Student: How does a binder grip a surface where greasy and aromatic side chains lie among charges of both signs? That is the problem posed by this lipoprotein from Chloroflexota, shown here possibly as a single domain.

Target: MYKGIGSLLLLLALAACQSGGDSPAMAVENYLRTRITGDETRLVALACRAREAEARTEAASFAPMNATIKALSCRADGSDGQYTVVACQGEMVTNYAGETRTWDLGARRFRTLQEDGRWKVCGFAR

Starting nanobody: QVQLVESGGGLVQAGGSLRLSCAASGSTFDDYPVGWYRQAPGKQRDFLAVITSRGNPKYADSVKGRFTISRDNAKNTAYLQMNSLKVEDTAVYYCAAFEMPEFFGFYWGQGTQVTVSS

The two are predicted to dock like this:
Amino acid sequence: MYKGIGSLLLLLALAACQSGGDSPAMAVENYLRTRITGDETRLVALACRAREAEARTEAASFAPMNATIKALSCRADGSDGQYTVVACQGEMVTNYAGETRTWDLGARRFRTLQEDGRWKVCGFAR
Amino acid sequence: QVQLVESGGGLVQAGGSLRLSCAASGSTFDDYPVGWYRQAPGKQRDFLAVITSRGNPKYADSVKGRFTISRDNAKNTAYLQMNSLKVEDTAVYYCAAFEMPEFFGFYWGQGTQVTVSS
Repeated sequence: MYKGIGSLLLLLALAACQSGGDSPAMAVENYLRTRITGDETRLVALACRAREAEARTEAASFAPMNATIKALSCRADGSDGQYTVVACQGEMVTNYAGETRTWDLGARRFRTLQEDGRWKVCGFAR
Repeated sequence: QVQLVESGGGLVQAGGSLRLSCAASGSTFDDYPVGWYRQAPGKQRDFLAVITSRGNPKYADSVKGRFTISRDNAKNTAYLQMNSLKVEDTAVYYCAAFEMPEFFGFYWGQGTQVTVSS
């Protein structure tokens, strides 16, 4: 327990520790992995409030896709106003009624923002 | 840009049939799977059927045997033939194309209302 000299530094360290599994890049990775499961409740929780309806529709869209993700890796890639932009690498493979397709997860960049201290996916960057 | 327009909805008695159409414009229709979904008031949007670019259909268990999806690529149109309709089939019906110029979403129509009366 860091109580003495490190009280203010401890708060900064706690903020850093609390963000260790919750960053713009990780928010997008979690969103993409959750979307292919078709789990509406989980996906909405990863979206910003302004994009909750779209997240519901996306979860419904992916439910029949039998999708898998290969080699997903995302990174913060600049800013767009209030948003942190995230770029990704990797592939999504869908098997949609017996038809297999491969999709480049790096084809679009994502916008993220914090809501209530958590990073959320909030649409696509230009 | 792809635009999808559903048509063929309406009021029908239970046990009856309807054929829904999904007309696409603005892109090559026959390269992409097309699906049908529905949404009843207060419910989430549910998958019904999909047909691949190769013409292979897949159905949700709730509609298998009653609904048939097909496509006519010359007309850029997909169809949902709905037979043996039940009151529970009352919903707004949406078609969707799995076309991803943005790679992460479907293009959706605005929906067509189907109301099944007892």

Tutor: It has to cover the nonpolar parts while accommodating the polar groups around them. Every structure and binding effect we discuss is computed, not measured. Numbering runs sequentially along each chain, with no antibody scheme. Each round mutates the template, meaning the best binder so far.

Student: What happens when glutamate 102, in CDR3, goes to glutamine?

Tutor: Predicted affinity is about the same, so the template stays. Glu102 forms a salt bridge with target Arg108, whereas the neutral amide only grazes that arginine and target Phe124. The bridge apparently adds little in this setting.

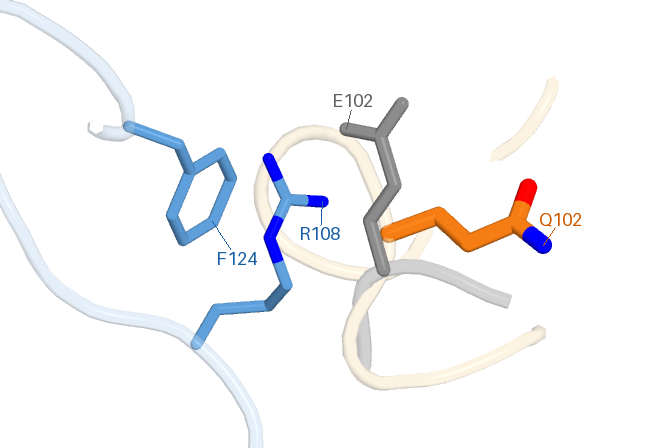
Glutamate 102 to glutamine near target Arg108 and Phe124, with the old side chain gray, the new one orange and target residues blue. These views use one predicted model apiece and draw its polar contacts as dashes; the discussion ignores those that don't recur across predictions.

Student: And phenylalanine 104 to aspartate, in the same loop?

Tutor: The modelled interaction hardly changes, and we keep the template. The ring rests against target Phe110 and Phe124, while aspartate merely brushes Arg108 and Phe124. The binder's Glu102 also loses its salt bridge. The contacts don't explain why these losses cost so little.

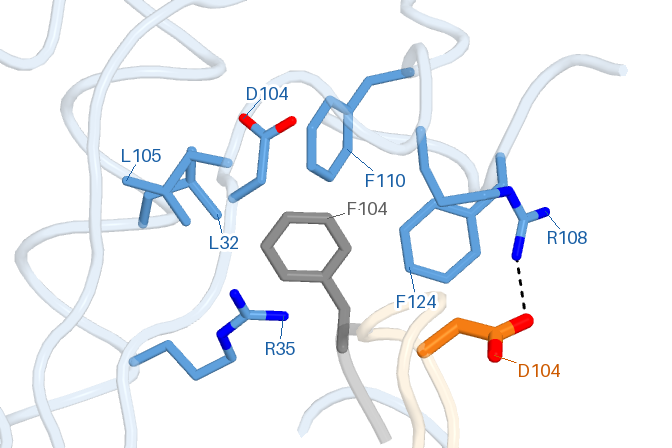
Phenylalanine 104 to aspartate, with target residues including Arg108, Phe110 and Phe124.

Student: What about phenylalanine 104 to tryptophan?

Tutor: It is computed to be neutral and is not adopted. The larger ring keeps target Phe110 but gives up Phe124. Since a small acid and a big aromatic fare alike, this position seems permissive.

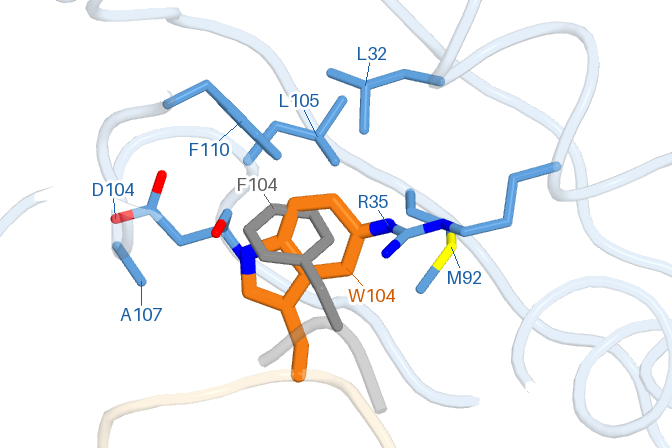
Phenylalanine 104 to tryptophan, with target residues including Leu105, Ala107 and Phe110.

Student: How does tyrosine 32 to phenylalanine fare, in CDR1?

Tutor: Predicted affinity holds level, leaving the template as it is. Tyrosine only skims target Arg101, and phenylalanine has no lasting contact, so the hydroxyl probably contributes little.

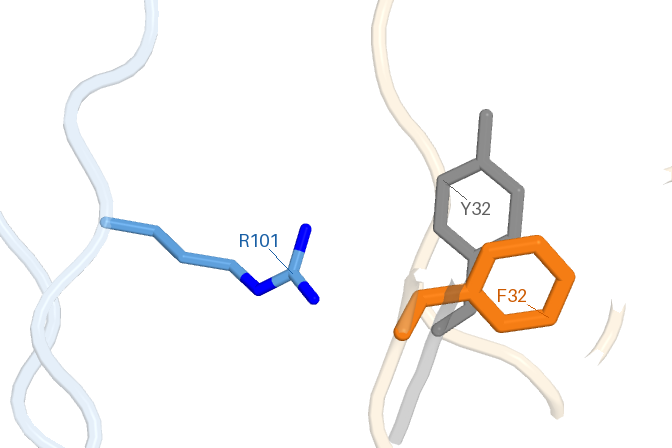
Tyrosine 32 to phenylalanine near target Arg101.

Student: In CDR2, what does arginine 54 to proline do?

Tutor: The modelled interaction is about as strong as before, and Arg54 stays. Arginine hydrogen-bonds to the backbone of target Gly98 and lies against target Glu99. Proline scarcely reaches that glutamate, and the binder's Ser53 loses its hydrogen bond to it too. These bonds may be little better than the ones water offers.

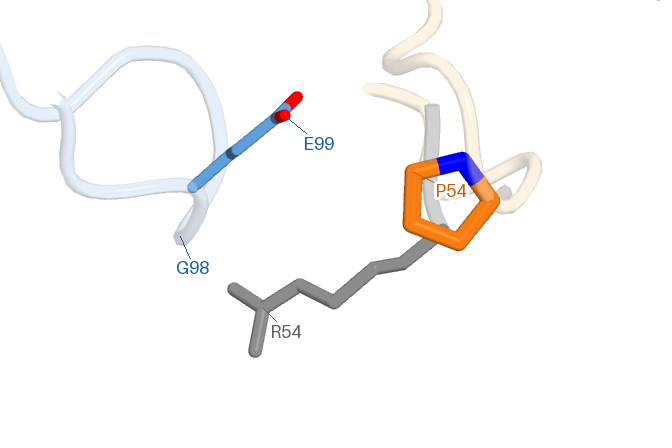
Arginine 54 to proline beside target Gly98 and Glu99.

Student: What comes of glycine 35 to aspartate, in CDR1?

Tutor: It is computed to be unfavorable and is dropped. Glycine sits just within reach of target Tyr96. The variant has no reliable predicted pose, so any explanation is tentative, but there may be no room for a side chain, or no partner for a buried charge.

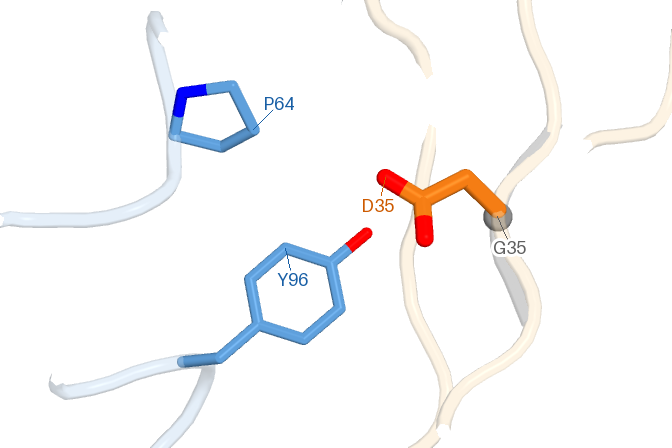
Glycine 35 to aspartate, with the variant laid onto the earlier design's pose near target Pro64 and Tyr96.

Student: And aspartate 31 to histidine, also in CDR1?

Tutor: Predicted affinity barely moves, and the template stands. Both residues hydrogen-bond to target Arg101 through their own backbone, which plausibly explains why the side chain can change.

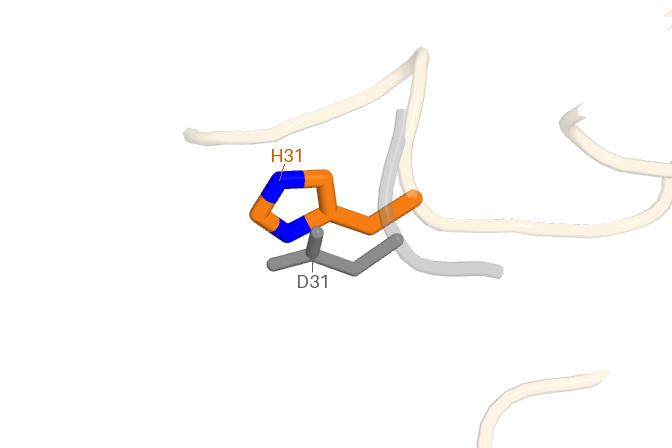
Aspartate 31 to histidine, with no target residue close enough to be drawn.

Student: What about lysine 58 to glutamine, in CDR2?

Tutor: The modelled interaction gets stronger, and this becomes the template. Lysine makes only glancing contact with target Pro64. Glutamine settles against target Ala97 and hydrogen-bonds to its backbone. A neutral amide is cheaper to strip of water than a charged amine, which may suit this loop. The gain comes although binder Asp31 and Ser53 lose hydrogen bonds, to target Arg101 and Glu99 respectively, and binder Glu102 loses its salt bridge.

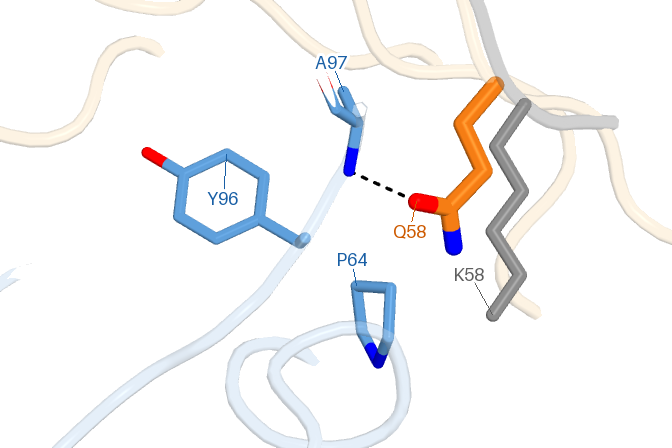
Lysine 58 to glutamine among target Pro64, Tyr96 and Ala97.

Student: With Gln58 in place, how does phenylalanine 103 to isoleucine do, in CDR3?

Tutor: It is computed to make no real difference and is not carried forward. In this template the binder's Phe103 has no persistent contact. Isoleucine leans on the target's Trp103, and the bridge from binder Glu102 to target Arg108 returns, yet neither brings a clear benefit.

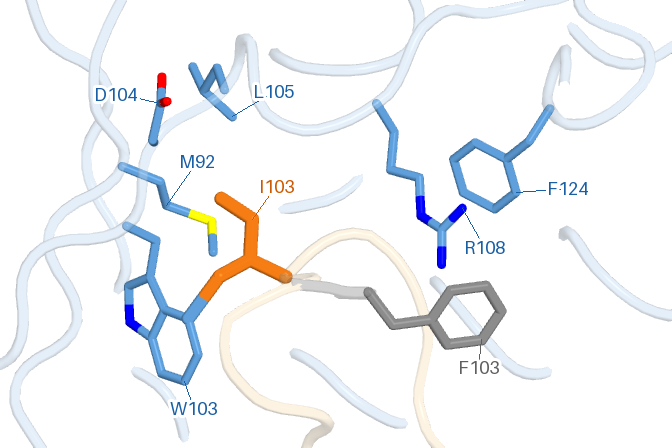
Phenylalanine 103 to isoleucine, with target residues including Met92, Trp103 and Arg108.

Student: What happens with serine 53 to aspartate, in CDR2?

Tutor: Predicted affinity increases greatly, and Asp53 joins the template. Serine only grazes target Arg101, whereas aspartate forms a salt bridge with it. The binder's Asn56 also gains a hydrogen bond to target Glu99. These gains seem to outweigh two like-charge approaches, binder Asp53 to target Glu99 and binder Arg54 to target Arg101, as well as binder Pro33 leaving target Tyr96.

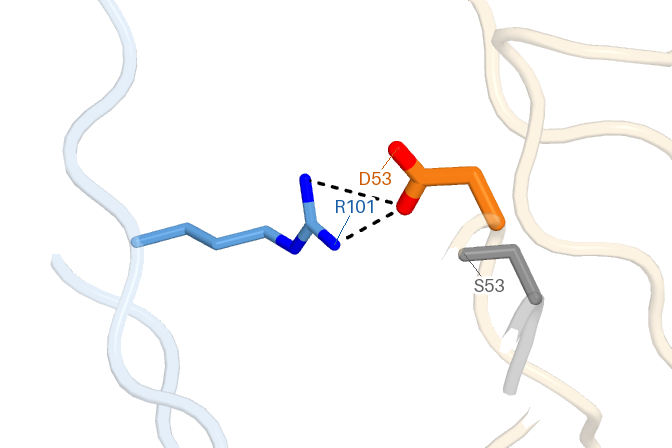
Serine 53 to aspartate beside target Arg101.

Student: And phenylalanine 98 to threonine, in CDR3?

Tutor: The modelled interaction is essentially unchanged, so Phe98 remains. Its ring lies against target Met65 and Tyr96, while threonine holds no stable contact. Why that loss is tolerated isn't evident from the contacts.

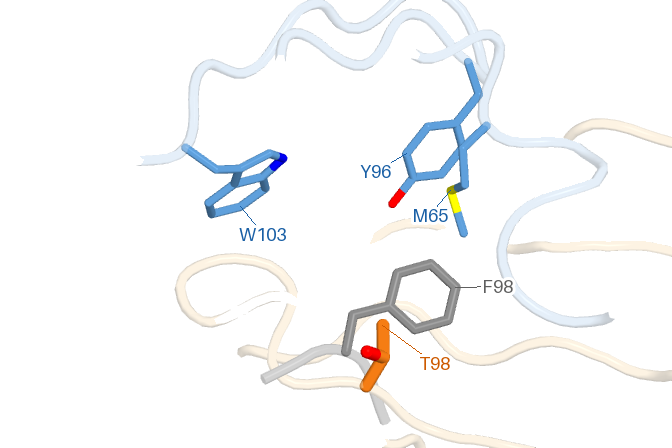
Phenylalanine 98 to threonine near target Met65, Tyr96 and Trp103.

Student: What does asparagine 56 to aspartate do, in CDR2?

Tutor: Predicted affinity decreases, and we keep Asn56. Its amide can donate a hydrogen bond to target Glu99. Aspartate has nearly the same shape but cannot donate, and it sets a negative charge beside that glutamate. Unlike Asp53, it gains no salt bridge in compensation, which probably accounts for the decline.

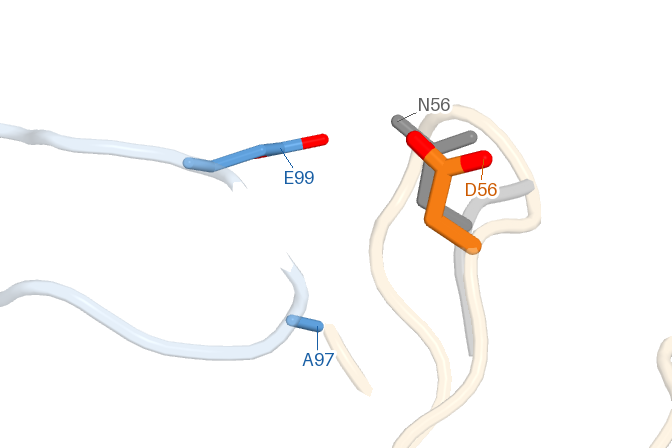
Asparagine 56 to aspartate near target Ala97 and Glu99.

Student: How about arginine 54 to tyrosine?

Tutor: The mutation is computed to be neutral, and the template is unchanged. Tyrosine still lies against target Glu99 and removes the positive charge near target Arg101. That relief may be offset by losing attraction to the glutamate, though the earlier proline result suggests this position simply matters little.

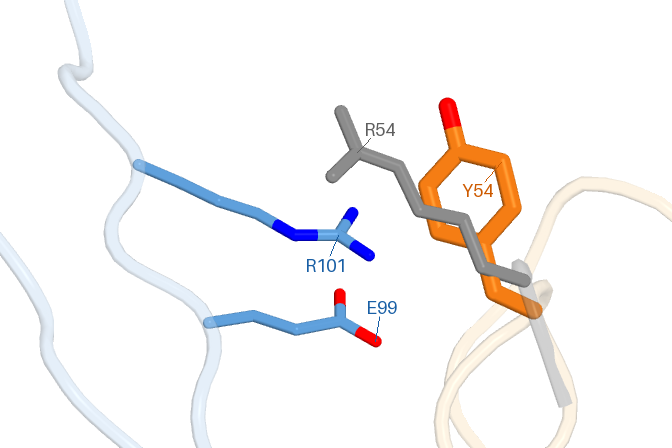
Arginine 54 to tyrosine beside target Glu99 and Arg101.

Student: And glutamate 102 to aspartate, in CDR3?

Tutor: This is computed to be favorable, giving a new template. Here glutamate touches target Ala107 and Arg108 without a salt bridge. Aspartate keeps the Ala107 contact and does bridge to Arg108, while binder Thr52 gains contact with target Tyr96. Glutamine did as well as a bridging glutamate earlier, so charge alone is an unlikely explanation. The shorter, less flexible acid may fit better.

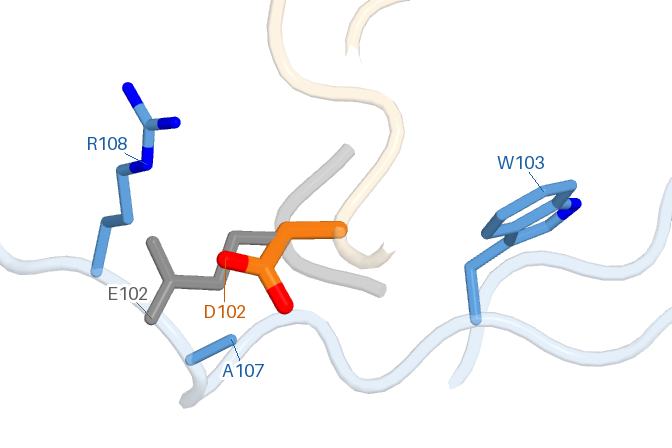
Glutamate 102 to aspartate near target Trp103, Ala107 and Arg108.

Student: On this template, what does phenylalanine 103 to isoleucine do?

Tutor: Predicted affinity stays about level, so phenylalanine is retained. The ring now nestles among target Phe62, Met65, Met92 and Trp103, whereas isoleucine only brushes target Phe124. Binder Phe106 picks up target Glu58, but that hardly explains the tie. The same swap thus gives different contacts on different templates, suggesting that CDR3's placement is uncertain.

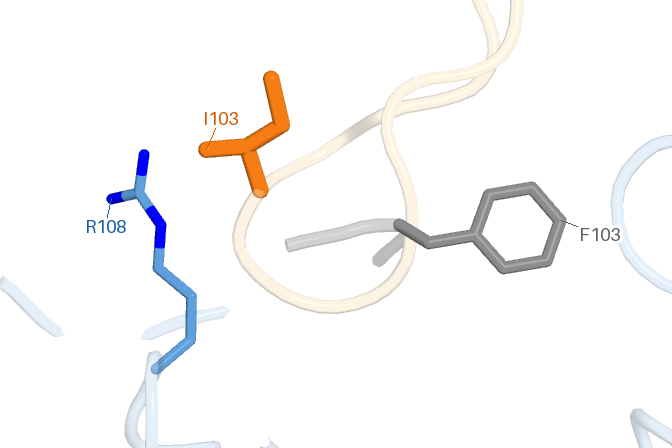
Phenylalanine 103 to isoleucine near target Arg108, with the old binder laid onto the new pose.

Student: Which design comes out best overall?

Tutor: The one carrying lysine 58 to glutamine, serine 53 to aspartate and glutamate 102 to aspartate. Its modelled interaction is far stronger than the starting design's, and its interface is predicted with confidence.

Final nanobody: QVQLVESGGGLVQAGGSLRLSCAASGSTFDDYPVGWYRQAPGKQRDFLAVITDRGNPQYADSVKGRFTISRDNAKNTAYLQMNSLKVEDTAVYYCAAFEMPDFFGFYWGQGTQVTVSS

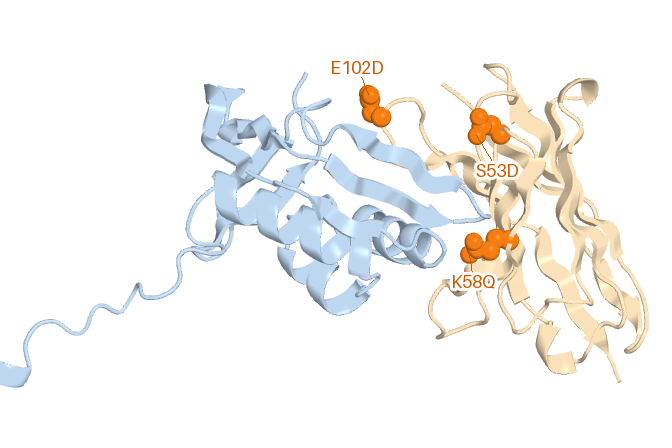
The whole final complex, with the target pale blue, the binder pale orange and side chains that differ from the start as orange spheres.

Student: So what does this target want from a binder?

Tutor: The predictions favor precisely placed polar groups around a nonpolar contact area. Above all, they favor aspartate at binder position 53, facing target Arg101. They also favor aspartate at 102 for target Arg108, a hydrogen-bond donor such as Asn56 for target Glu99, and a neutral amide at 58 to meet the backbone of target Pro64 and Ala97.

In the final model, the binder's Phe98, Met100, Phe103, Phe104 and Phe106 cover a patch that includes target Phe62, Met65, Tyr96, Trp103 and Phe110. Framework Tyr37 and Phe47, never varied, meet target Ser61 and Pro64. Single substitutions at binder positions 98, 103 and 104 are computed to be neutral, so none of those rings looks essential alone, and 31, 32 and 54 also appear tolerant.

The predictions disfavor an acid at binder position 56, next to target Glu99, and aspartate in place of binder Gly35. An added charge seems to help only where it has a well-placed partner.